# Fitting an antibody to a UTRA domain-containing protein

A loop arginine stands out at this site on a UTRA domain-containing protein, bringing positive charge to a surface rich in acidic and hydrophobic side chains. The binder is an antibody Fv. All structures and binding outcomes here are computer predictions, and none is measured.

Target sequence: MRLLKLLQIYEVDGITPKHRSERFDFDEIQGQTFREMNPTEVGSPMILSGIHRYIPFKTTRVQAIDQDGLDFRVLTRNTIYHFEVYTDRKAT

Starting design: VH: EVTLKESGPALVKPTQTLTLTCTFSGFSVSSTGVSGGWIRQPPGKALEWLANIYFGNLALYNPSLKNRLTISKDTSKNQVVLTMTNMDPVDTATYYCARPADGNRIVWGQGTMVTVSS VL: DIQMTQSPSSLSASVGDRVTITCLASEDIDDGLAWYQQKPGKAPKLLIYAASNLASGVPSRFSGSGSGTDYTLTISSLQPEDFATYYCQQRYSATSTFGGGTKVEIK

Structure prediction before any mutation:
């Protein structure tokens, strides 16, 4: 299982930072590091667990994914998540 | 400051594959999240979104057309490319490329009319 | 997929009239709505973004209002150059959709 640091959350335009929706406050999870609890796949939600805070986080269904080196981007129904991927072995 | 120009054939025969190219001029540092998208409009009818490609190769398609559409980009030429297979006379439309700028604005190309007929 | 129902499909009005156009979303789109003006043979022009914000260079006679599923474009005093077709677009979901359009004809 890999670790994902949530660098930025965007509206579906891919450039406007997303801070809050009627259902969720994205500022509470931005900058946090999560353990990827299942493989991220199109058609399923991401299931994430915060490593420094007990923050369970489940996205809506994944519609598209892209990984370019350590940059990992996930498009869900109405949100784009930009993660940085790193290994757990150097975690403190 | 960012401008877009569509290019491609004006006439396509039924069953052929359409390839459209959107060429970008000018850049904004605020536009890093989206590379471009395509919208079409049949004559006298409503606008229809076709596809977007985002930073990297993150692509999304209109579900009703997704088995016919491919969107890609050529970063060396600053282009976004749309391919649409199995063209039919009902696909006759003006095809626009568009791109968000600064997160709250949309820059549109002038559009290119594509007629599908025998 | 979010359906946008735009009404009326057309209207005729005189210069100086107040004109309203509505869009109903099939679900809450959280102000993720844009309004466009399109004249024949031209690309759409953005008027309003995020339901109520006036785009740069757009006259103040245009305004947007509404929330949730119900949104309205208002032209407070119709001018001859406002002859056009108007579209709403939901930008809440990545699978964006447009309303059917409203053709505004000047008497």
């Amino acid at each position: 299982m890999r670790l994902l640091k949530l660098l930025q959350i965007y509206e579906v335009d891919g450039i406007t930072p997303k801070h809050r929706s009627e259902r969720f406050d994205f500022d509470e999870i931005q900058g946090q590091t999560f353990r990827e609890m299942n493989p991220t796949e199109v058609g399923s939600p991401m299931i994430l667990s915060g490593i420094h805070r007990y923050i369970p986080f489940k996205t809506t269904r994944v519609q598209a994914i892209d990984q370019d080196g350590l940059d990992f981007r996930v498009l869900t129904r109405n949100t784009i998540y930009h993660f940085e991927v790193y290994t757990d072995r150097k975690a403190t | 400051e960012v401008t877009l120009k569509e290019s491609g054939p004006a006439l396509v025969k039924p069953t052929q594959t359409l390839t459209l190219t959107c060429t970008f001029s000018g850049f904004s540092v605020s536009s890093t999240g989206v590379s471009g998208g395509w919208i079409r409009q049949p004559p006298g009818k409503a606008l229809e979104w076709l596809a977007n490609i985002y930073f990297g190769n993150l692509a999304l398609y209109n579900p009703s057309l997704k088995n016919r559409l491919t969107i890609s980009k050529d970063t060396s030429k600053n282009q976004v490319v749309l391919t649409m297979t199995n063209m039919d006379p009902v696909d006759t439309a003006t095809y626009y490329c568009a791109r968000p700028a600064d997160g709250n604005r949309i820059v549109w190309g002038q559009g290119t009319m594509v007629t599908v007929s025998s | 997929d979010i359906q946008m129902t735009q009404s009326p499909s057309s209207l005729s009005a005189s210069v100086g009239d107040r004109v309203t156009i509505t869009c109903l979303a099939s679900e809450d789109i959280d102000d993720g709505l844009a309004w466009y003006q399109q004249k024949p043979g031209k690309a759409p022009k953005l008027l309003i973004y995020a339901a109520s914000n006036l785009a740069s260079g757009v006259p103040s006679r245009f305004s947007g209002s509404g929330s949730g599923t119900d949104y309205t474009l208002t032209i407070s005093s119709l001018q001859p150059e406002d002859f056009a077709t108007y579209y709403c677009q939901q930008r809440y979901s990545a699978t964006s959709t447009f309303g059917g359009g409203t053709k505004v004809e000047i008497k």

Numbering runs sequentially along each chain. Binder residues are marked VH or VL, and unmarked residues belong to the target.

At the start, Arg77 forms a salt bridge with VL Glu27 and a backbone hydrogen bond with VL Ala94. CDR-H2 covers the target's strands around Leu75 and Ile80, while CDR-H1 and CDR-H3 meet the loop at Asp13. Each mutant is built on the running best, and its replacements carry forward only if predicted binding improves.

## CDR-H2 and the edges of the site

How do VH Asn57 to Tyr and VL Asp30 to Asn affect complex formation?

Result: It is predicted to be disfavoured. VH Asn57 only grazes Asp66, and VL Asp30 has no lasting contact. The mutant cannot be placed reliably on the target, so neither the added ring nor the lost charge can be singled out.

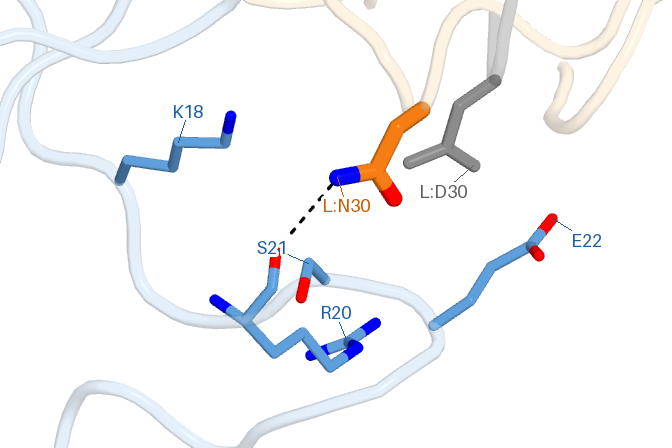
VL Asp30 to Asn, with the old side chain grey, the new one orange, and target Lys18, Arg20, Ser21 and Glu22 blue. Throughout, dashed lines are the polar contacts of just the one model drawn; a bond that most other predictions lack is treated as absent in the text.

Is the mutant with VH Leu58 to Ile and VL Asp30 to Gly worse at binding than the running best?

Result: Yes, it is predicted to be worse. VH Leu58 nestles against Ala64, Ile65, Asp66, Arg73 and Leu75. Isoleucine branches closer to the backbone and may fit less well, while glycine may loosen CDR-L1. No dependable structure emerges to settle the matter.

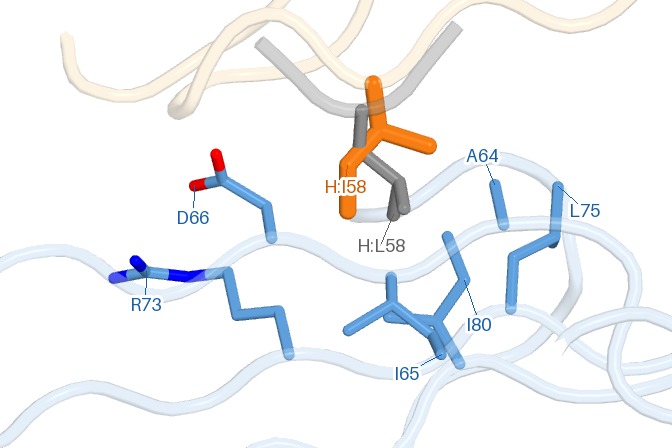
VH Leu58 to Ile, with target Ala64, Ile65, Asp66, Arg73, Leu75 and Ile80.

What happens to binding with VH Leu58 to Trp and VH Ala101 to Lys?

Result: It is expected to go down. Tryptophan may be too bulky for the leucine's place on the strands, and lysine puts a charge where alanine brushes hydrophobic Ile15. Both are conjectures, since the mutant's position is uncertain.

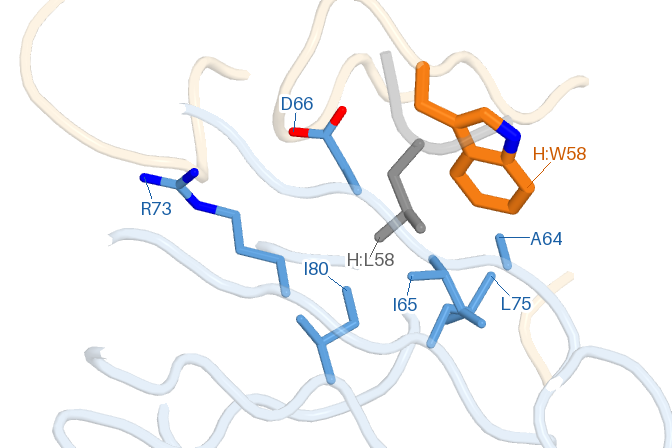
VH Leu58 to Trp, with target Ala64, Ile65, Asp66, Arg73, Leu75 and Ile80.

## CDR-H1 beside Asp13

What does VH Val34 to Thr do to complex formation?

Result: It is predicted to be favoured, and this becomes the running best. Valine rests against Asp13, whereas threonine keeps no regular contact, so no new interaction explains the gain. Removing a hydrophobic group from beside a carboxylate may help.

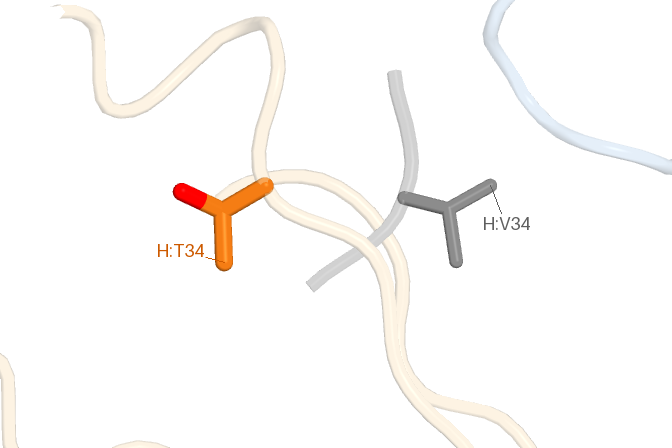
VH Val34 to Thr, with the old binder superimposed on the new pose and no target residue near enough to draw.

Do VH Ser35 to Thr and VH Ala59 to Lys make binding worse?

Result: No, it is predicted to be far better, and both replacements carry forward. VH Thr35 lightly meets Asp13 and Gly14, where serine had no persistent contact. VH Lys59 skims Ala64, as alanine did. Threonine's extra methyl may steady the local structure, but such faint contacts hardly explain so large a gain.

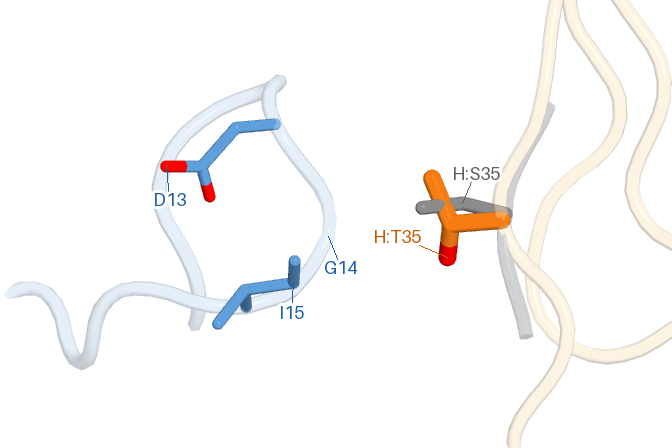
VH Ser35 to Thr, with target Asp13, Gly14 and Ile15.

## Around Gln63, Ile15 and Glu22

What happens to binding with VH Leu60 to Tyr and VH Asp102 to Glu?

Result: It is expected to fall sharply. VH Leu60 lies against Gln63 and Leu75, while VH Asp102 only grazes Ile15. The leucine's closer involvement makes its replacement the likelier cause, though the mutant has no trustworthy bound structure.

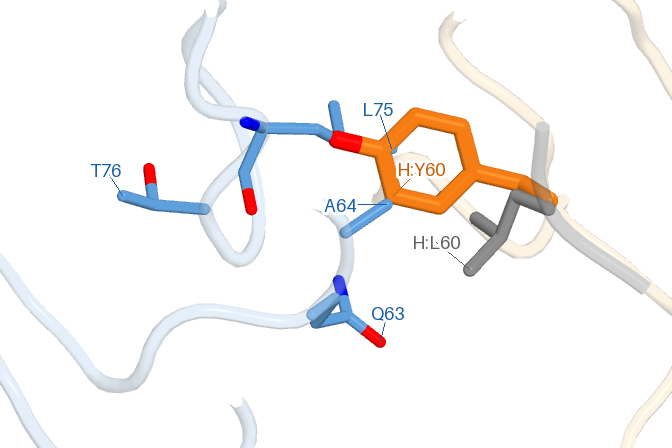
VH Leu60 to Tyr, overlaid on the earlier pose, with target Gln63, Ala64, Leu75 and Thr76.

How do VH Asp102 to Glu and VL Asp30 to Tyr affect complex formation?

Result: They are predicted to leave it about the same, and neither is kept. The longer acid still only brushes Ile15. VL Tyr30 reaches Glu22, a contact the aspartate lacked, but added contact need not bring a net gain.

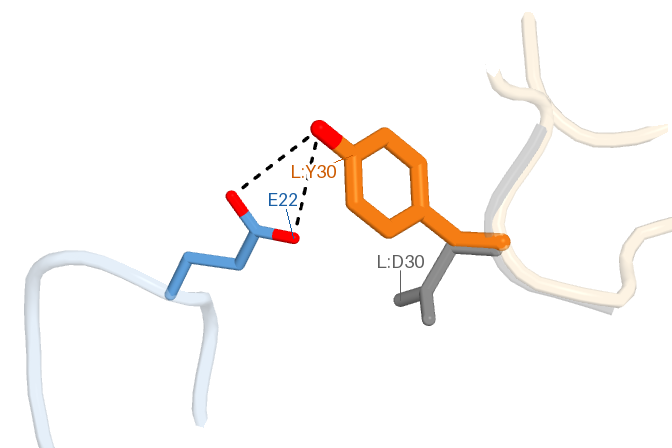
VL Asp30 to Tyr, with target Glu22.

Is VH Leu60 to Tyr alone worse than the running best?

Result: Yes, predicted binding is far worse. The complex cannot be modelled with confidence, and this time the tyrosine is the only difference. In this background, its rigid ring may be unable to reproduce leucine's fit against Gln63 and Leu75.

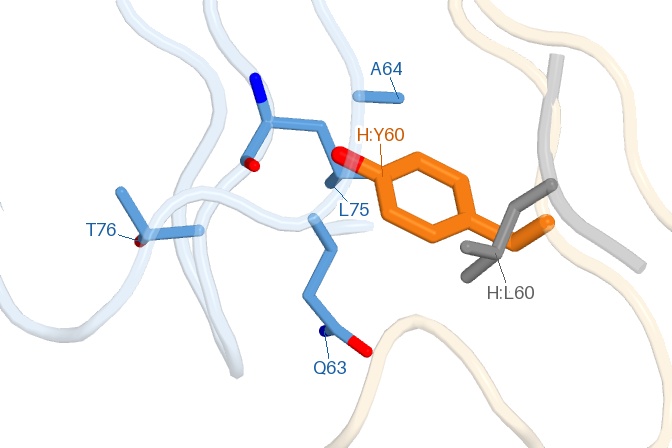
VH Leu60 to Tyr, overlaid on the earlier pose, with target Gln63, Ala64, Leu75 and Thr76.

What happens to binding with VH Ala101 to Leu and VL Asp30 to Tyr?

Result: It is expected to go down. VL Tyr30 again leans on Glu22, and VH Leu101, despite its size, touches Ile15 as lightly as alanine did. Since the tyrosine was tolerated in another pairing, suspicion falls on the leucine, which may crowd CDR-H3.

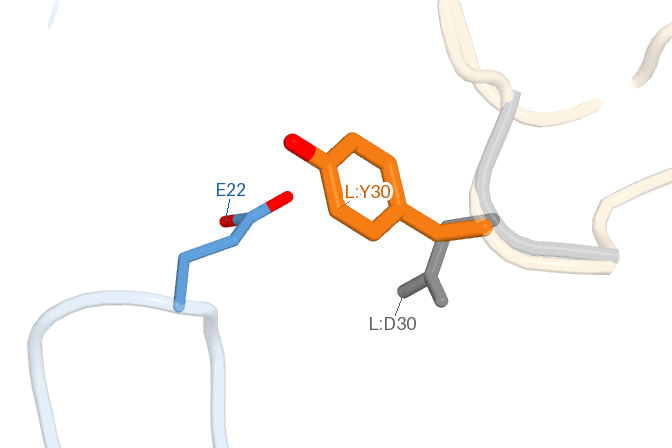
VL Asp30 to Tyr, with target Glu22.

## CDR-H3 and CDR-H2 across loop and strands

What do VH Pro100 to Tyr and VH Gly103 to Phe do to complex formation?

Result: It is predicted to be disfavoured. VH Pro100 sits against Asp13 and Ile15, and tyrosine retains only Asp13. VH Phe103 reaches Glu11, Asp13 and Thr16, which glycine did not engage. This mostly polar surface may reward a phenyl ring too little to cover the loss of proline.

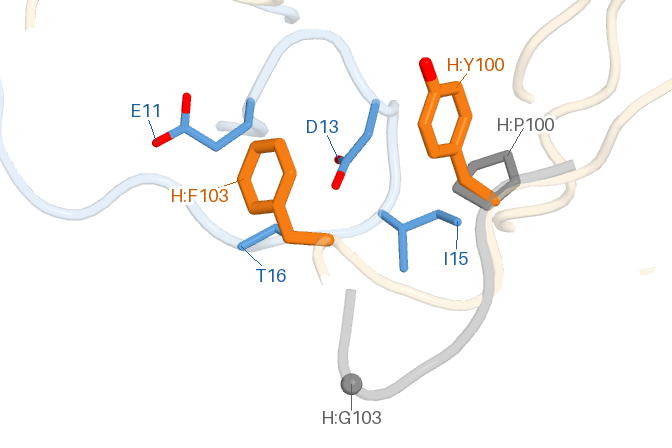
VH Pro100 to Tyr and VH Gly103 to Phe, with target Glu11, Asp13, Ile15 and Thr16.

Is the mutant with VH Tyr54 to Phe and VH Leu58 to Asn a worse binder?

Result: Yes, it is predicted to be far worse. VH Tyr54 hydrogen-bonds to the Val12 backbone, and phenylalanine lacks the hydroxyl for this. Asparagine offers a polar amide where leucine covers Ile65, Leu75 and Ile80. Either loss could matter, and no convincing bound arrangement is found.

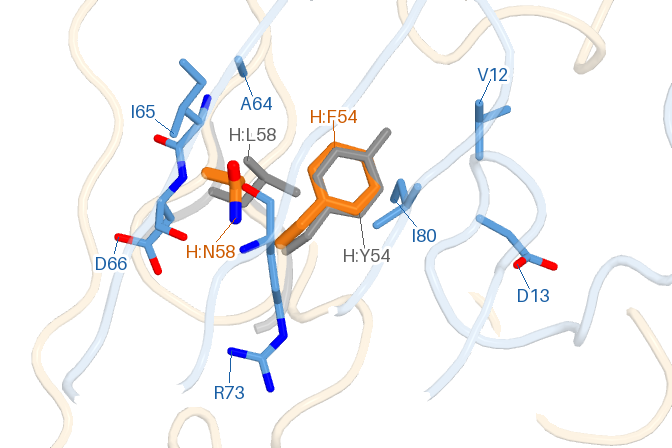
VH Tyr54 to Phe and VH Leu58 to Asn, overlaid on the earlier pose, with target residues including Val12, Ile65 and Ile80.

What happens to binding with VH Pro100 to Tyr alone?

Result: It is expected to drop steeply. Tyrosine again keeps Asp13 but loses Ile15, and VH Phe55 also comes away from Ile80. Proline's constrained backbone may therefore help seat the wider interface. The milder decline alongside VH Phe103 suggests that the phenylalanine partly compensates.

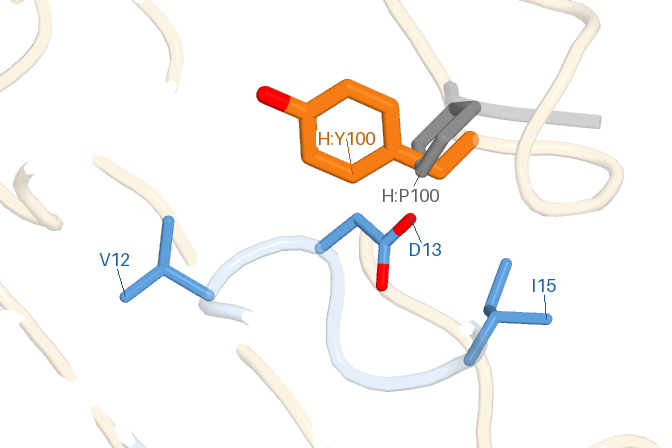
VH Pro100 to Tyr, with target Val12, Asp13 and Ile15.

How do VH Leu58 to His and VH Leu60 to Arg affect complex formation?

Result: It is predicted to be strongly disfavoured. Both leucines press on Leu75, and burying a polar ring and a charged group there would probably be costly. The mutant's placement is too uncertain to show its contacts.

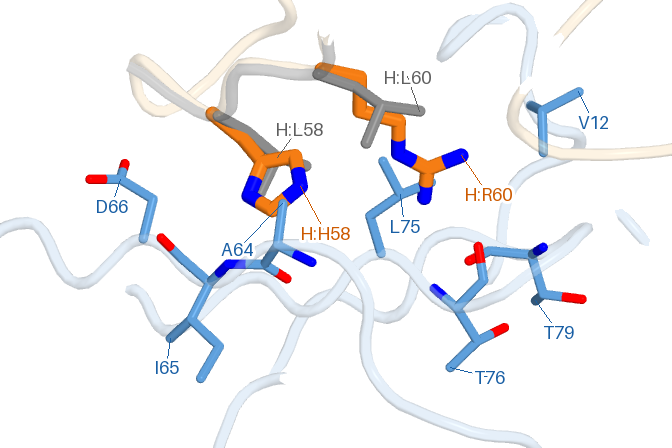
VH Leu58 to His and VH Leu60 to Arg, overlaid on the earlier pose, with target residues including Ala64, Ile65, Asp66 and Leu75.

Do VH Thr35 to Ala and VH Tyr54 to Leu make binding worse?

Result: Yes, it is predicted to be far worse. Alanine gives up threonine's light touch on Asp13 and Gly14. Leucine loses the hydrogen bond to the Val12 backbone and only skims Val12, Asp13 and Ile80. VH Phe55 also leaves Tyr10, and VH Leu60 leaves Gln63. A new backbone hydrogen bond between VH Asn57 and Asp66 apparently cannot offset these losses.

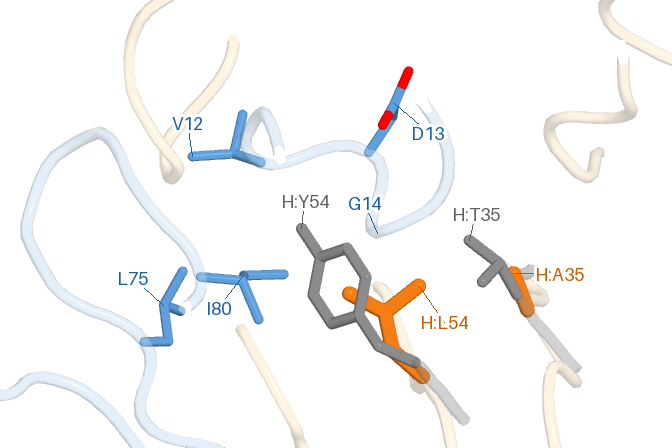
VH Thr35 to Ala and VH Tyr54 to Leu, with target Val12, Asp13, Gly14, Leu75 and Ile80.

## The polar and charged rim

What happens to binding with VH Asn57 to Asp and VL Ser93 to Arg?

Result: It is expected to go down a long way. VH Asn57 rests on Asp66, and aspartate gains a backbone hydrogen bond there but sets acid beside acid. VL Ser93 grazes Val12 and Arg77, whereas arginine presses its positive charge against Arg77, whose salt bridge with VL Glu27 disappears. Repulsion at either site could contribute.

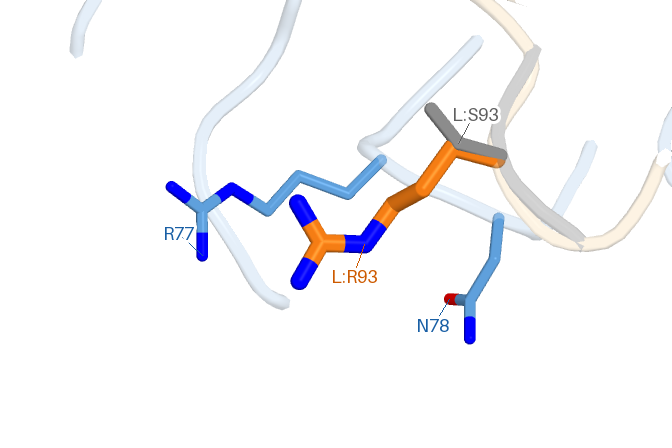
VL Ser93 to Arg, with target Arg77 and Asn78.

What do VH Leu60 to Tyr and VL Gly32 to Lys do to complex formation?

Result: It is predicted to be favoured, and both replacements join the running best. Where glycine had no stable contact, VL Lys32 lies along Glu11 and forms a salt bridge with it. VH Tyr60 preserves the packing against Gln63 and Leu75 and adds a hydrogen bond to Gln63. VL Tyr92 loses a hydrogen bond to Asn78, though a backbone one links them, and VL Ala94 leaves Val12.

The same tyrosine alone was strongly disfavoured, so the lysine changes how it fares, perhaps by anchoring an orientation in which the ring fits. Whether the tyrosine itself helps is unknown.

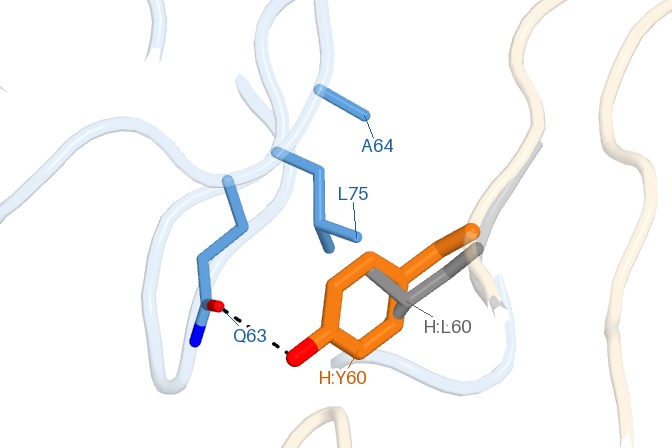
VH Leu60 to Tyr, with target Gln63, Ala64 and Leu75.

Is the mutant with VL Glu27 to Asp and VL Lys32 to Thr worse than the running best?

Result: Yes, predicted binding is far worse. Aspartate keeps the negative charge but may fall short of Arg77, and neutral threonine cannot form the salt bridge to Glu11. With no reliable model of this complex, their separate effects remain unclear.

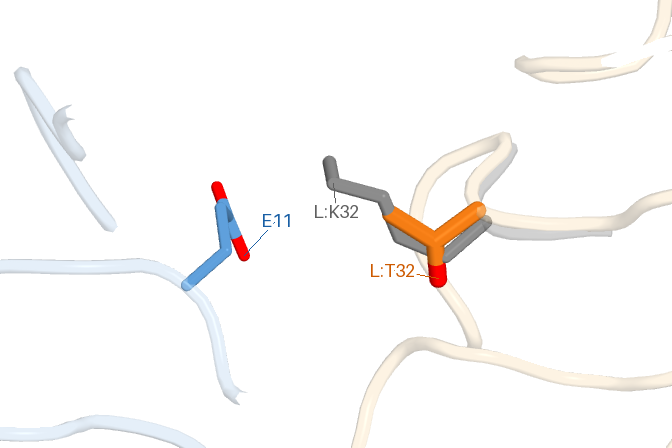
VL Lys32 to Thr, overlaid on the earlier pose, with target Glu11.

## The whole interface

The best design carries VH Val34 to Thr, VH Ser35 to Thr, VH Ala59 to Lys, VH Leu60 to Tyr and VL Gly32 to Lys. It is predicted to bind far better than the start, with a confidently modelled interface.

Final design: VH: EVTLKESGPALVKPTQTLTLTCTFSGFSVSSTGTTGGWIRQPPGKALEWLANIYFGNLKYYNPSLKNRLTISKDTSKNQVVLTMTNMDPVDTATYYCARPADGNRIVWGQGTMVTVSS VL: DIQMTQSPSSLSASVGDRVTITCLASEDIDDKLAWYQQKPGKAPKLLIYAASNLASGVPSRFSGSGSGTDYTLTISSLQPEDFATYYCQQRYSATSTFGGGTKVEIK

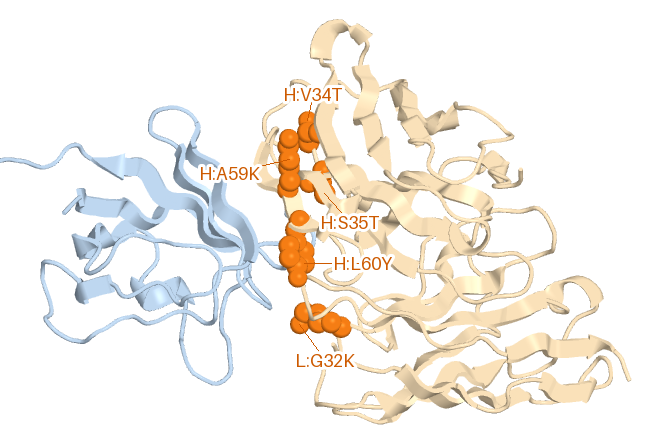
The final complex, with the target pale blue, the binder pale orange and side chains that differ from the start as orange spheres.

The predictions favour a hydrophobic and aromatic CDR-H2 over Leu75 and Ile80. That means leucine at VH 58, the phenyl ring at VH 55, and tyrosine at VH 54, which also hydrogen-bonds to the Val12 backbone. VH 60 takes leucine, or tyrosine when VL Lys32 accompanies it. Near the Asp13 loop, they favour proline at VH 100 and threonine at VH 34, while VH Thr35 and VH Lys59 are supported only as a pair.

Around that core, the predictions favour long, oppositely charged partners, VL Glu27 for Arg77 and VL Lys32 for Glu11. Neutral VH Asn57 meets Asp66, and CDR-L3 makes backbone hydrogen bonds at Arg77 and Asn78. Mostly on the evidence of paired replacements, they argue against reshaped or polar side chains at VH 58, added bulk at VH 100 or VH 101, shortened salt-bridge partners, and like charges beside Asp66 or Arg77.